# Shaping a minibinder against a Bacteroidales Crp/Fnr regulator

This site on a Crp/Fnr family transcriptional regulator from Bacteroidales poses a mixed chemical problem. It presents exposed backbone groups, a cluster of aromatic rings, and a helix bearing both aliphatic and acidic side chains. A 64-residue minibinder has to complement these surfaces with two helices.

Target sequence: MDSFLSRFTKRDIKSKSTLISCGEIDSNVYIVKEGIFRVSHMDGTKEITLGFALPGTMVVSWFSFYYNKPSYFQIDACCDSVVLELPKQVFDSYVKESHEFSQWALSMAQCQLYYDEMKQSVINGNAKERYISLLNNRPEILQNVPLGIVASYLGVTPQYLSYIRKQLTK

Starting binder: PKKMTKKERESKMAQLFYYYQKIIQVLILMTAVSSGMSQEEALKEYEKEAEKFFEAFEKFQKEN

Predicted starting complex, target first:
Amino acid sequence: MDSFLSRFTKRDIKSKSTLISCGEIDSNVYIVKEGIFRVSHMDGTKEITLGFALPGTMVVSWFSFYYNKPSYFQIDACCDSVVLELPKQVFDSYVKESHEFSQWALSMAQCQLYYDEMKQSVINGNAKERYISLLNNRPEILQNVPLGIVASYLGVTPQYLSYIRKQLTK
Amino acid sequence: PKKMTKKERESKMAQLFYYYQKIIQVLILMTAVSSGMSQEEALKEYEKEAEKFFEAFEKFQKEN
């Protein structure tokens, strides 16, 4: 399985650096090898944190990859990180030419979709319940992501997140 | 149980939209793999669903 990852180019990304800028075209396929990235959308003064990309996550900017249009997503490193990068044209040729590569790519996408995003995004309730779910199921996010970004993800102020954390630690 | 605030609800809705596009990406890859068609051809099978997603998300962004 890791042999397919050798076809990607390794890039080191410093904490707080941008991997994909909202409004720019980026058609590359990325796989997070190390670290954590925030996925967000920036619309003038409004920022919405959509999710996080953890190690093993395949990251593609939908508009750029499928439509060659500016990325809807902003993707930033929350900590020092490493990505594996492959241009769209090369990725598409591997998918077309190699059944094994195609099945591997599908397995990567299915695994991450089911395991990480479904459990976090869909099942949990209010901000406190979602914070408890992060604490129990994805503690690496709480260990490596600035609390301001975690508060943004939960849809609360940093002050209210501090209140939630205090209630749980006693 | 306490109800979610408007901001919490808006955040969760945006995250569900983000998750939905990931589902469509998986379906495109699955169709390409199982049918031997290109990703471009597979995308056409889900084009209406993708358009609905982006229209709904743009509307959500404008209203919030």
């Amino acid at each position: 399985m890791d042999s397919f990852l050798s076809r990607f180019t390794k890039r080191d990304i410093k904490s707080k650096s941008t991997l994909i800028s909202c409004g720019e075209i980026d058609s590359n396929v990325y796989i997070v090898k190390e670290g954590i990235f925030r996925v967000s959308h920036m619309d003038g003064t409004k920022e919405i944190t959509l999710g996080f990309a953890l190690p093993g996550t395949m990251v593609v900017s939908w508009f750029s990859f499928y439509y060659n249009k500016p990325s809807y997503f902003q993707i930033d490193a929350c900590c020092d990180s490493v990505v594996l990068e492959l241009p769209k044209q090369v990725f598409d040729s591997y998918v077309k030419e190699s059944h094994e590569f195609s099945q591997w790519a599908l397995s990567m996408a299915q695994c991450q979709l089911y395991y990480d995003e479904m459990k976090q995004s869909v099942i949990n309730g209010n901000a406190k319940e979602r914070y408890i779910s992060l604490l129990n199921n994805r503690p690496e996010i709480l260990q490596n992501v600035p609390l301001g970004i975690v508060a943004s993800y939960l849809g609360v102020t940093p002050q209210y997140l501090s209140y939630i954390r205090k209630q749980l630690t006693k | 149980p306490k109800k979610m605030t408007k901001k919490e609800r808006e955040s969760k809705m945006a995250q569900l939209f983000y998750y939905y596009q990931k589902i469509i990406q998986v379906l495109i890859l699955m169709t390409a793999v199982s049918s031997g068609m290109s990703q471009e051809e597979a995308l056409k099978e889900y084009e209406k669903e993708a358009e609905k997603f982006f229209e709904a998300f743009e509307k959500f962004q404008k209203e919030n």

All structures and outcomes here are computed predictions, not laboratory measurements. Each mutant is compared with its parent, the best design so far, and mutations always refer to the binder.

## The polar end and the aromatic cluster

The first mutant is Ser11→Arg/Lys12→Arg/Leu43→Ala. In the parent, Ser11 hydrogen-bonds to the backbone of target Tyr153, Lys12 grazes the region around target Gly125, and Leu43 rests on target Tyr66 and Tyr67. If these mutations are built in, the target is predicted to find an essentially unchanged partner, so the parent stays. Binder Arg12 bonds to the Gly125 backbone but approaches target Arg130, where repulsion may offset the gain.

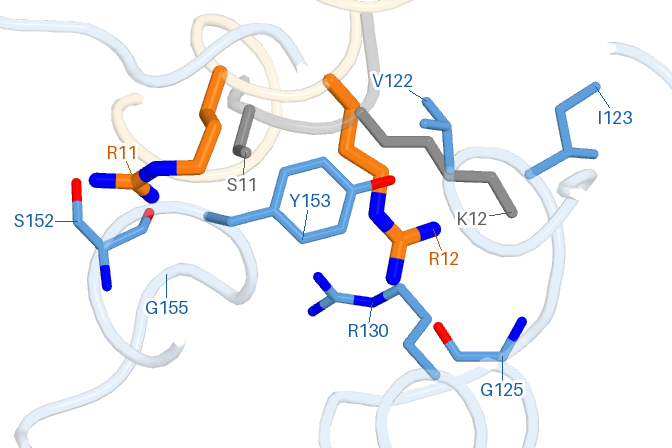
Lys12→Arg and Ser11→Arg near target Gly125, Arg130 and Tyr153, with old side chains gray, new ones orange and target residues blue. Only one of the repeated predictions is pictured each time, with dashes for its possible hydrogen bonds; some don't hold up in repeat predictions, and the text doesn't count them.

Glu10→Lys/Phe54→Thr/Phe57→Tyr changes a glutamate with no lasting contact and two rings, Phe54 against target Trp62 and Phe63, and Phe57 against target Tyr72. With these mutations, predicted binding holds steady. Lys10 forms a salt bridge to target Asp43, while Thr54 retains only target Phe63, suggesting that a ring at position 54 is dispensable.

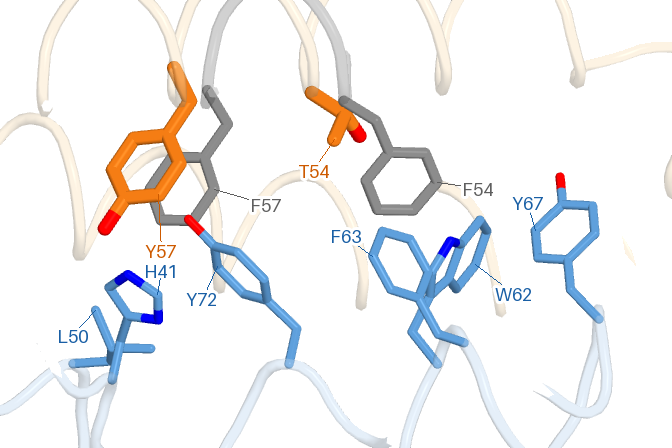
Phe54→Thr and Phe57→Tyr beside target Trp62, Phe63 and Tyr72.

In Tyr18→Trp/Met30→His, the original tyrosine covers target Val39, Leu50 and Phe73, and the methionine meets target Leu106. The computed result is about level with the parent. Both replacements keep the same partners, so the larger ring apparently finds little more to hold.

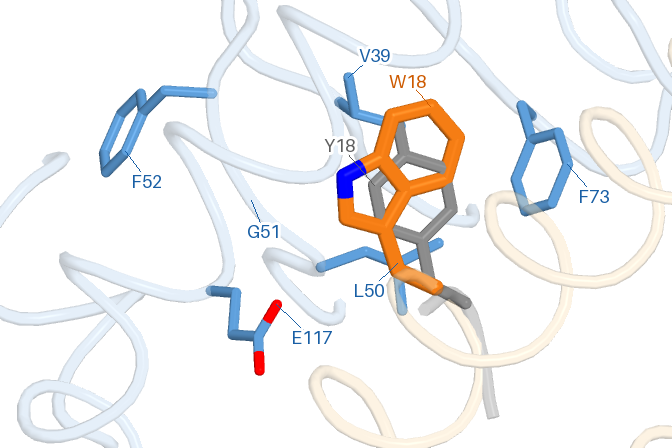
Tyr18→Trp among target Val39, Leu50 and Phe73.

## Along the two binder helices

Leu16→Pro/Leu29→Lys/Gln61→Val replaces Leu16, which brushes target Ser121; Leu29, lightly touching target Ala105, Leu106 and Ala109; and Gln61, hydrogen-bonded to target Tyr72. The prediction is for greatly weakened binding, and the mutant cannot be placed reliably. Proline may disrupt the first helix, and lysine may suit its nonpolar surroundings poorly.

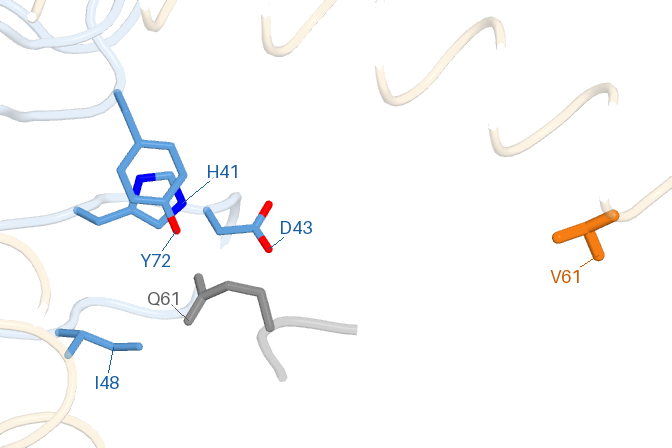
Gln61→Val laid onto the parent's pose, near target His41 and Tyr72.

Ala14→Lys/Lys22→Ile/Ala50→Ile alters the lysine that pairs with target Glu117, along with two marginal contacts: Ala14 near target Ile48 and Leu50, and Ala50 near target Trp62 and Tyr67. The target is expected to find this mutant a far looser partner. No trustworthy arrangement emerges; crowding at either former alanine is one possible cause.

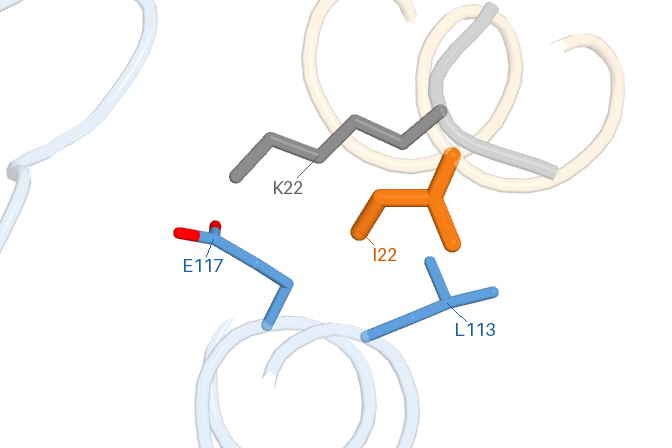
Lys22→Ile laid onto the parent's pose, beside target Leu113 and Glu117.

Next comes Lys7→Gln/Gln21→Trp/Asn64→Trp. Lys7 lies against target Gly155, Gln21 against target Phe73, and the Asn64 backbone bonds to target Lys46. With these changes, modelled binding stays about the same. Trp21 reaches target Trp62 and Phe63, and Trp64 meets target His41, Lys46 and Ile48, so added packing need not bring a predicted gain.

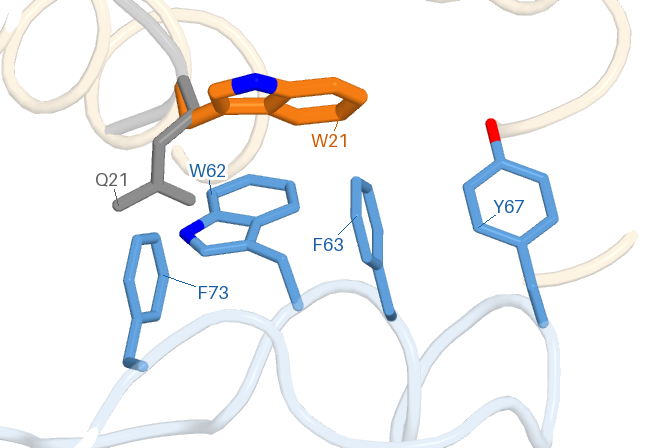
Gln21→Trp beside target Trp62, Phe63 and Phe73.

Leu43→Ile/Phe54→Trp changes the leucine on target Tyr66 and Tyr67 and the phenylalanine on target Trp62 and Phe63. This is a predicted regression from the parent, with no dependable binding geometry. Isoleucine branches close to the backbone and tryptophan adds bulk; either could fit the aromatic cluster poorly.

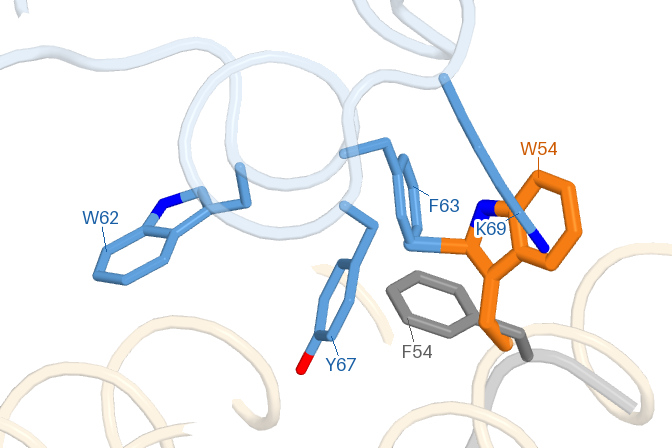
Phe54→Trp near target Trp62, Phe63 and Tyr67.

In Glu8→Asn/Gln15→Thr/Gln21→Met, the original Glu8 bonds to the backbone of target Ala127, and Gln21 touches target Phe73. Binder Gln15 bonds to target Arg130 and the backbones of target Thr49 and Tyr153. The calculation calls binding weakened and leaves the pose uncertain. Threonine is probably too short to reproduce the glutamine's network, though its effect is not isolated.

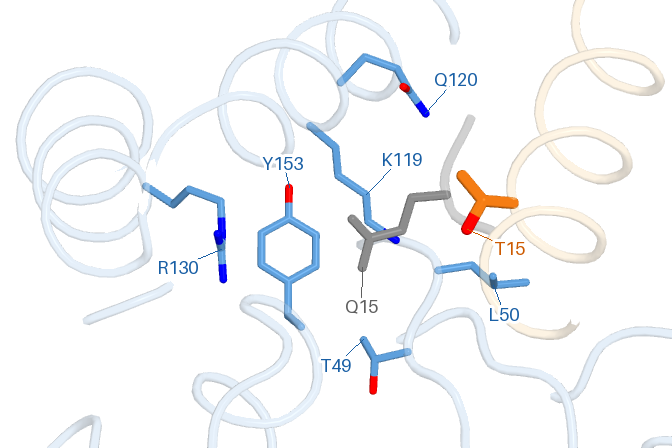
Gln15→Thr near target Thr49, Arg130 and Tyr153.

Glu8→Arg/Leu43→Ile/Ala50→Lys revisits the glutamate at target Ala127, the leucine on target Tyr66 and Tyr67, and the alanine skimming target Trp62. With these built in, the target should find a much looser partner, according to the prediction. No convincing complex forms in the model. Arg8 might repel target Arg130, while binder Lys50 would bring length and charge among aromatic rings.

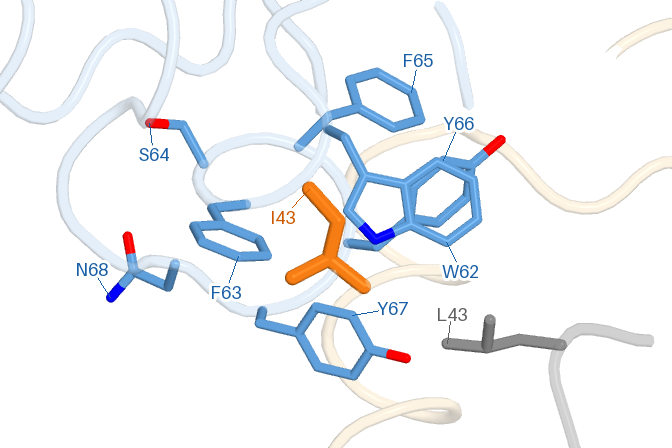
Leu43→Ile laid onto the parent's pose, beside target Tyr66 and Tyr67.

## The aromatic rim and the target's aliphatic helix face

Phe17→Tyr/Phe53→Met/Phe57→Tyr changes three phenylalanines, of which only Phe57 has a persistent partner, target Tyr72. With these mutations, predicted binding improves, and the mutant becomes the parent. Tyr57 keeps that partner and adds packing and a hydrogen bond to target His41; the other two still make no lasting contact. The hydroxyl may help, but Tyr57 also appears in an earlier neutral mutant, so the credit belongs to the set.

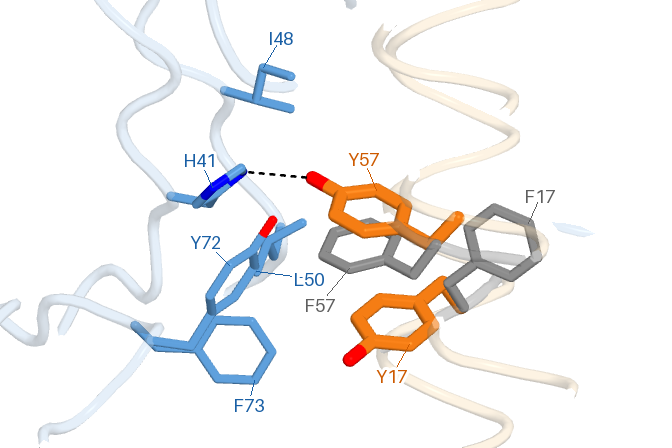
Phe57→Tyr and Phe17→Tyr near target His41, Tyr72 and Phe73.

Lys12→Leu/Val33→Tyr/Gln61→Leu starts from this parent, where Lys12 bonds to the backbone of target Asn124, Val33 meets target Ser102, and Gln61 skims target His41 and Ile48. The computed result is a step backward. Tyr33 bonds to target His99 and packs broadly, but both leucines lack stable contacts, the binder shifts, and its Glu8 loses target Ala127. Gains at one end may cost contacts at the other.

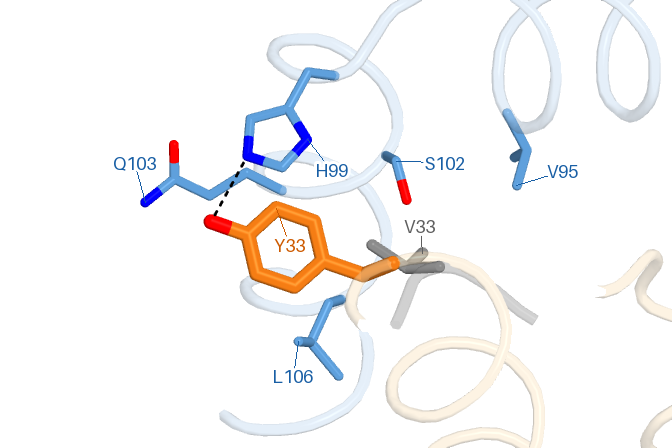
Val33→Tyr beside target His99, Ser102 and Leu106.

In Ser11→Asp/Leu29→Tyr/Phe54→Gly, the serine bonds to the backbone of target Tyr153, the leucine now nestles against target Val95, Ala105 and Leu106, and the phenylalanine touches target Phe63. Binding is predicted to be sharply weakened, with no reliable placement. Tyrosine may overfill the leucine's niche, and glycine may loosen the second helix.

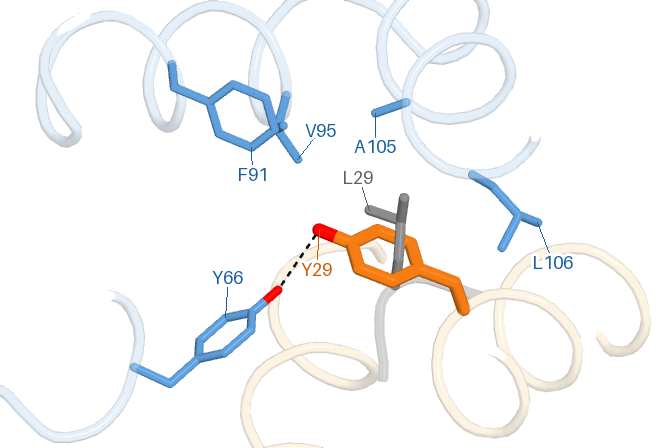
Leu29→Tyr among target Val95, Ala105 and Leu106.

## The target's tyrosine pair and polar patches

Lys2→Pro/Gln25→Ala/Leu43→Ala replaces Lys2, which grazes target Asn126; Gln25, on target Trp62 and Tyr66; and Leu43, on target Tyr66 and Tyr67. The target is predicted to find a tighter partner, and all three mutations carry forward. Ala43 keeps both tyrosines and adds a backbone hydrogen bond to target Tyr67, while binder Gln39 gains one to target Tyr66. Smaller side chains may allow a closer approach. However, the same bonds appear in the neutral first mutant, so they cannot alone explain the gain.

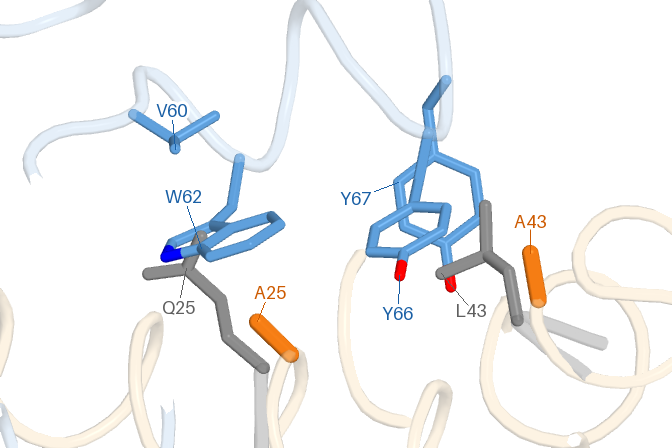
Leu43→Ala and Gln25→Ala beside target Trp62, Tyr66 and Tyr67.

Ser11→Asn/Lys22→Glu changes the serine bonded to target Tyr153 and the lysine now paired with target Asp116. With both mutations, expected binding holds steady. Asn11 bonds to the backbone of target Ser152 instead, and Glu22 makes only glancing contacts, suggesting that the salt bridge is not essential.

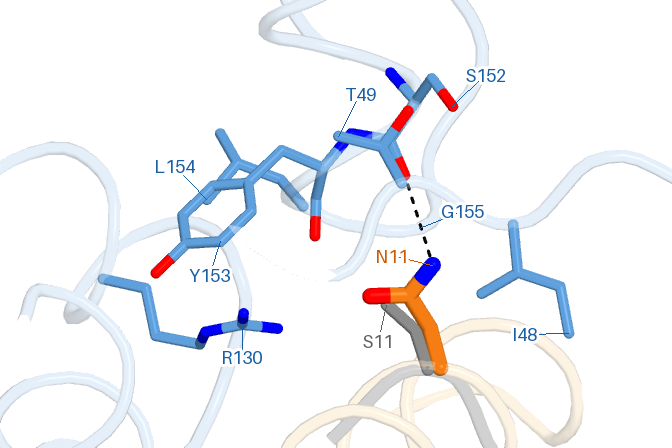
Ser11→Asn near target Ser152, Tyr153 and Gly155.

In Ile23→Val/Ala43→Leu/Asn64→Ser, the isoleucine brushes target Leu113, while the backbones of the alanine and asparagine bond to target Tyr67 and Lys46, respectively. The mutant falls behind its parent in predicted binding. Val23 settles on target Leu113, but both backbone bonds disappear. This fits a preference for alanine at position 43 without proving it.

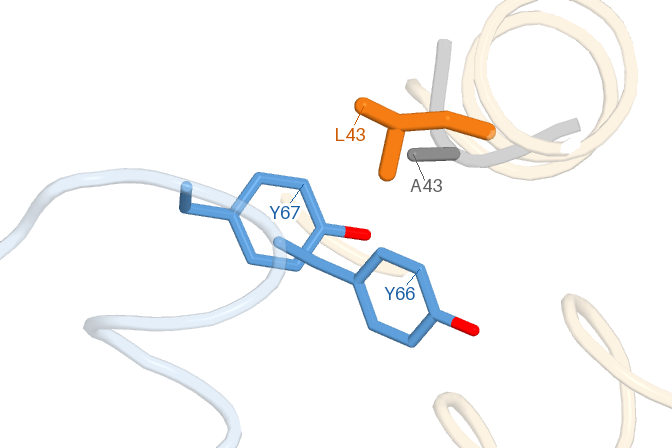
Ala43→Leu against target Tyr66 and Tyr67.

## The flanks of the aromatic cluster

Met30→Lys/Phe54→Thr replaces the methionine on target Leu106 and the phenylalanine on target Phe63 and Tyr72. The prediction is for improved binding, making this the new parent. Lys30 still lies along target Leu106, presumably through its hydrocarbon stem, and Thr54 only grazes target Phe63. Binder Tyr17 now packs against target Tyr72, to which binder Tyr57 gains a hydrogen bond. Removing a ring may let its neighbors settle, although Thr54 brings no gain in its earlier combination.

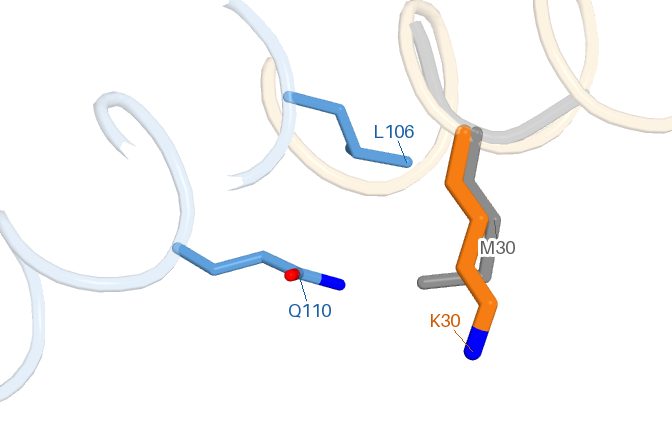
Met30→Lys beside target Leu106 and Gln110.

Ser11→Arg/Gln21→Thr/Ala50→Met alters the serine bonded to target Tyr153, the glutamine on target Phe63, and the alanine against target Phe63 and Tyr67. The target is expected to find a far looser partner. Met50 keeps both rings and Arg11 bonds to the backbone of target Ser152, but binder Lys12 and Gln15 lose their bonds to target Gly125 and Arg130. Since Arg11 is tolerated earlier, bulk at position 50 is a plausible cause, though Thr21 may contribute.

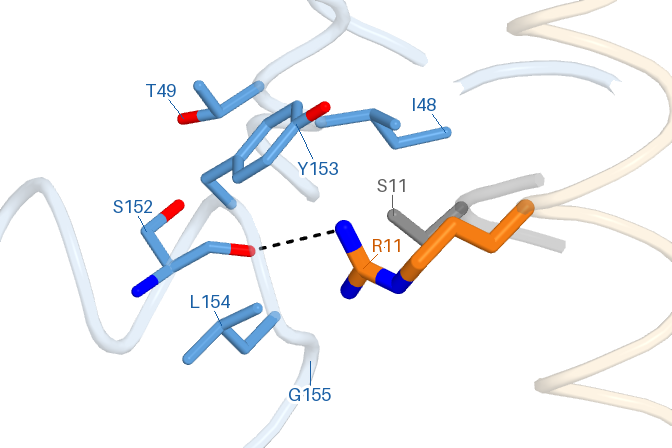
Ser11→Arg near target Ser152, Tyr153 and Gly155.

In Glu10→Lys/Tyr18→Leu/Ser34→Asp, the glutamate pairs with target Lys46, the tyrosine covers target Val39, Leu50 and Phe73, and the serine has no regular partner. With these mutations, predicted binding is about unchanged, and the parent stays. Lys10 switches to target Asp43, and Leu18 retains only target Phe73. New contacts from binder Ala14 and Gln15 to target Leu50 may compensate.

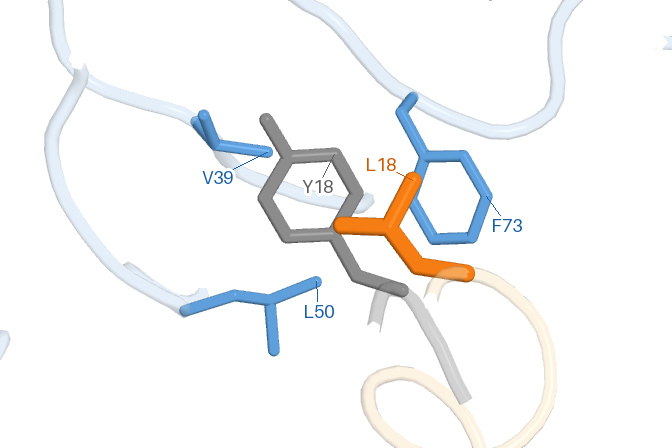
Tyr18→Leu among target Val39, Leu50 and Phe73.

## The whole interface

The best design combines Phe17→Tyr/Phe53→Met/Phe57→Tyr, Lys2→Pro/Gln25→Ala/Leu43→Ala and Met30→Lys/Phe54→Thr. Its predicted binding is far better than that of the starting binder, and its interface is modelled with confidence.

Final binder: PPKMTKKERESKMAQLYYYYQKIIAVLILKTAVSSGMSQEEAAKEYEKEAEKMTEAYEKFQKEN

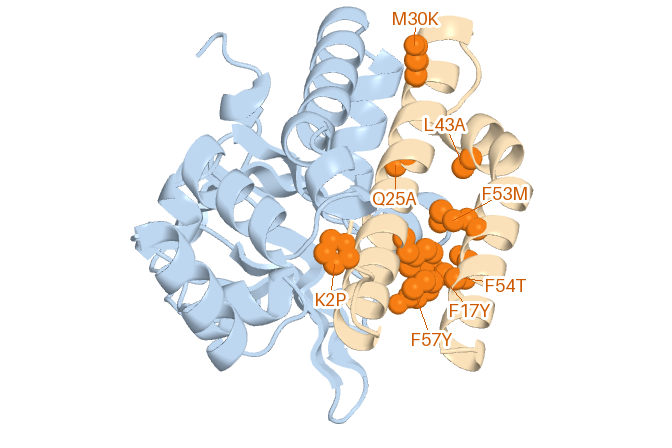
The final complex, with the target pale blue, the binder pale orange and side chains that differ from the start as orange spheres.

At the polar end, the predictions favor keeping binder Glu8 and Gln15, whose side chains reach the target's backbone. Along the target helix bearing Leu106 and Leu113, they favor aliphatic packing, supplied by binder Ile23, Val26, Leu29 and the stem of Lys30.

Against target Trp62, Phe63, Tyr66 and Tyr67, the favored binder residues are small: alanine at 25, 43 and 50, and threonine at 54, with Gln39 adding hydrogen bonds. Binder tyrosines at 17 and 57 engage target Tyr72. Binder positions 10, 11, 18 and 22 accept some substitutions without a predicted gain.

The predictions argue against enlarging binder Ala50, placing lysine or tyrosine at 29 or isoleucine at 43, and putting proline or glycine inside the helices. Because every mutant carries several mutations, these preferences remain inferences from combinations.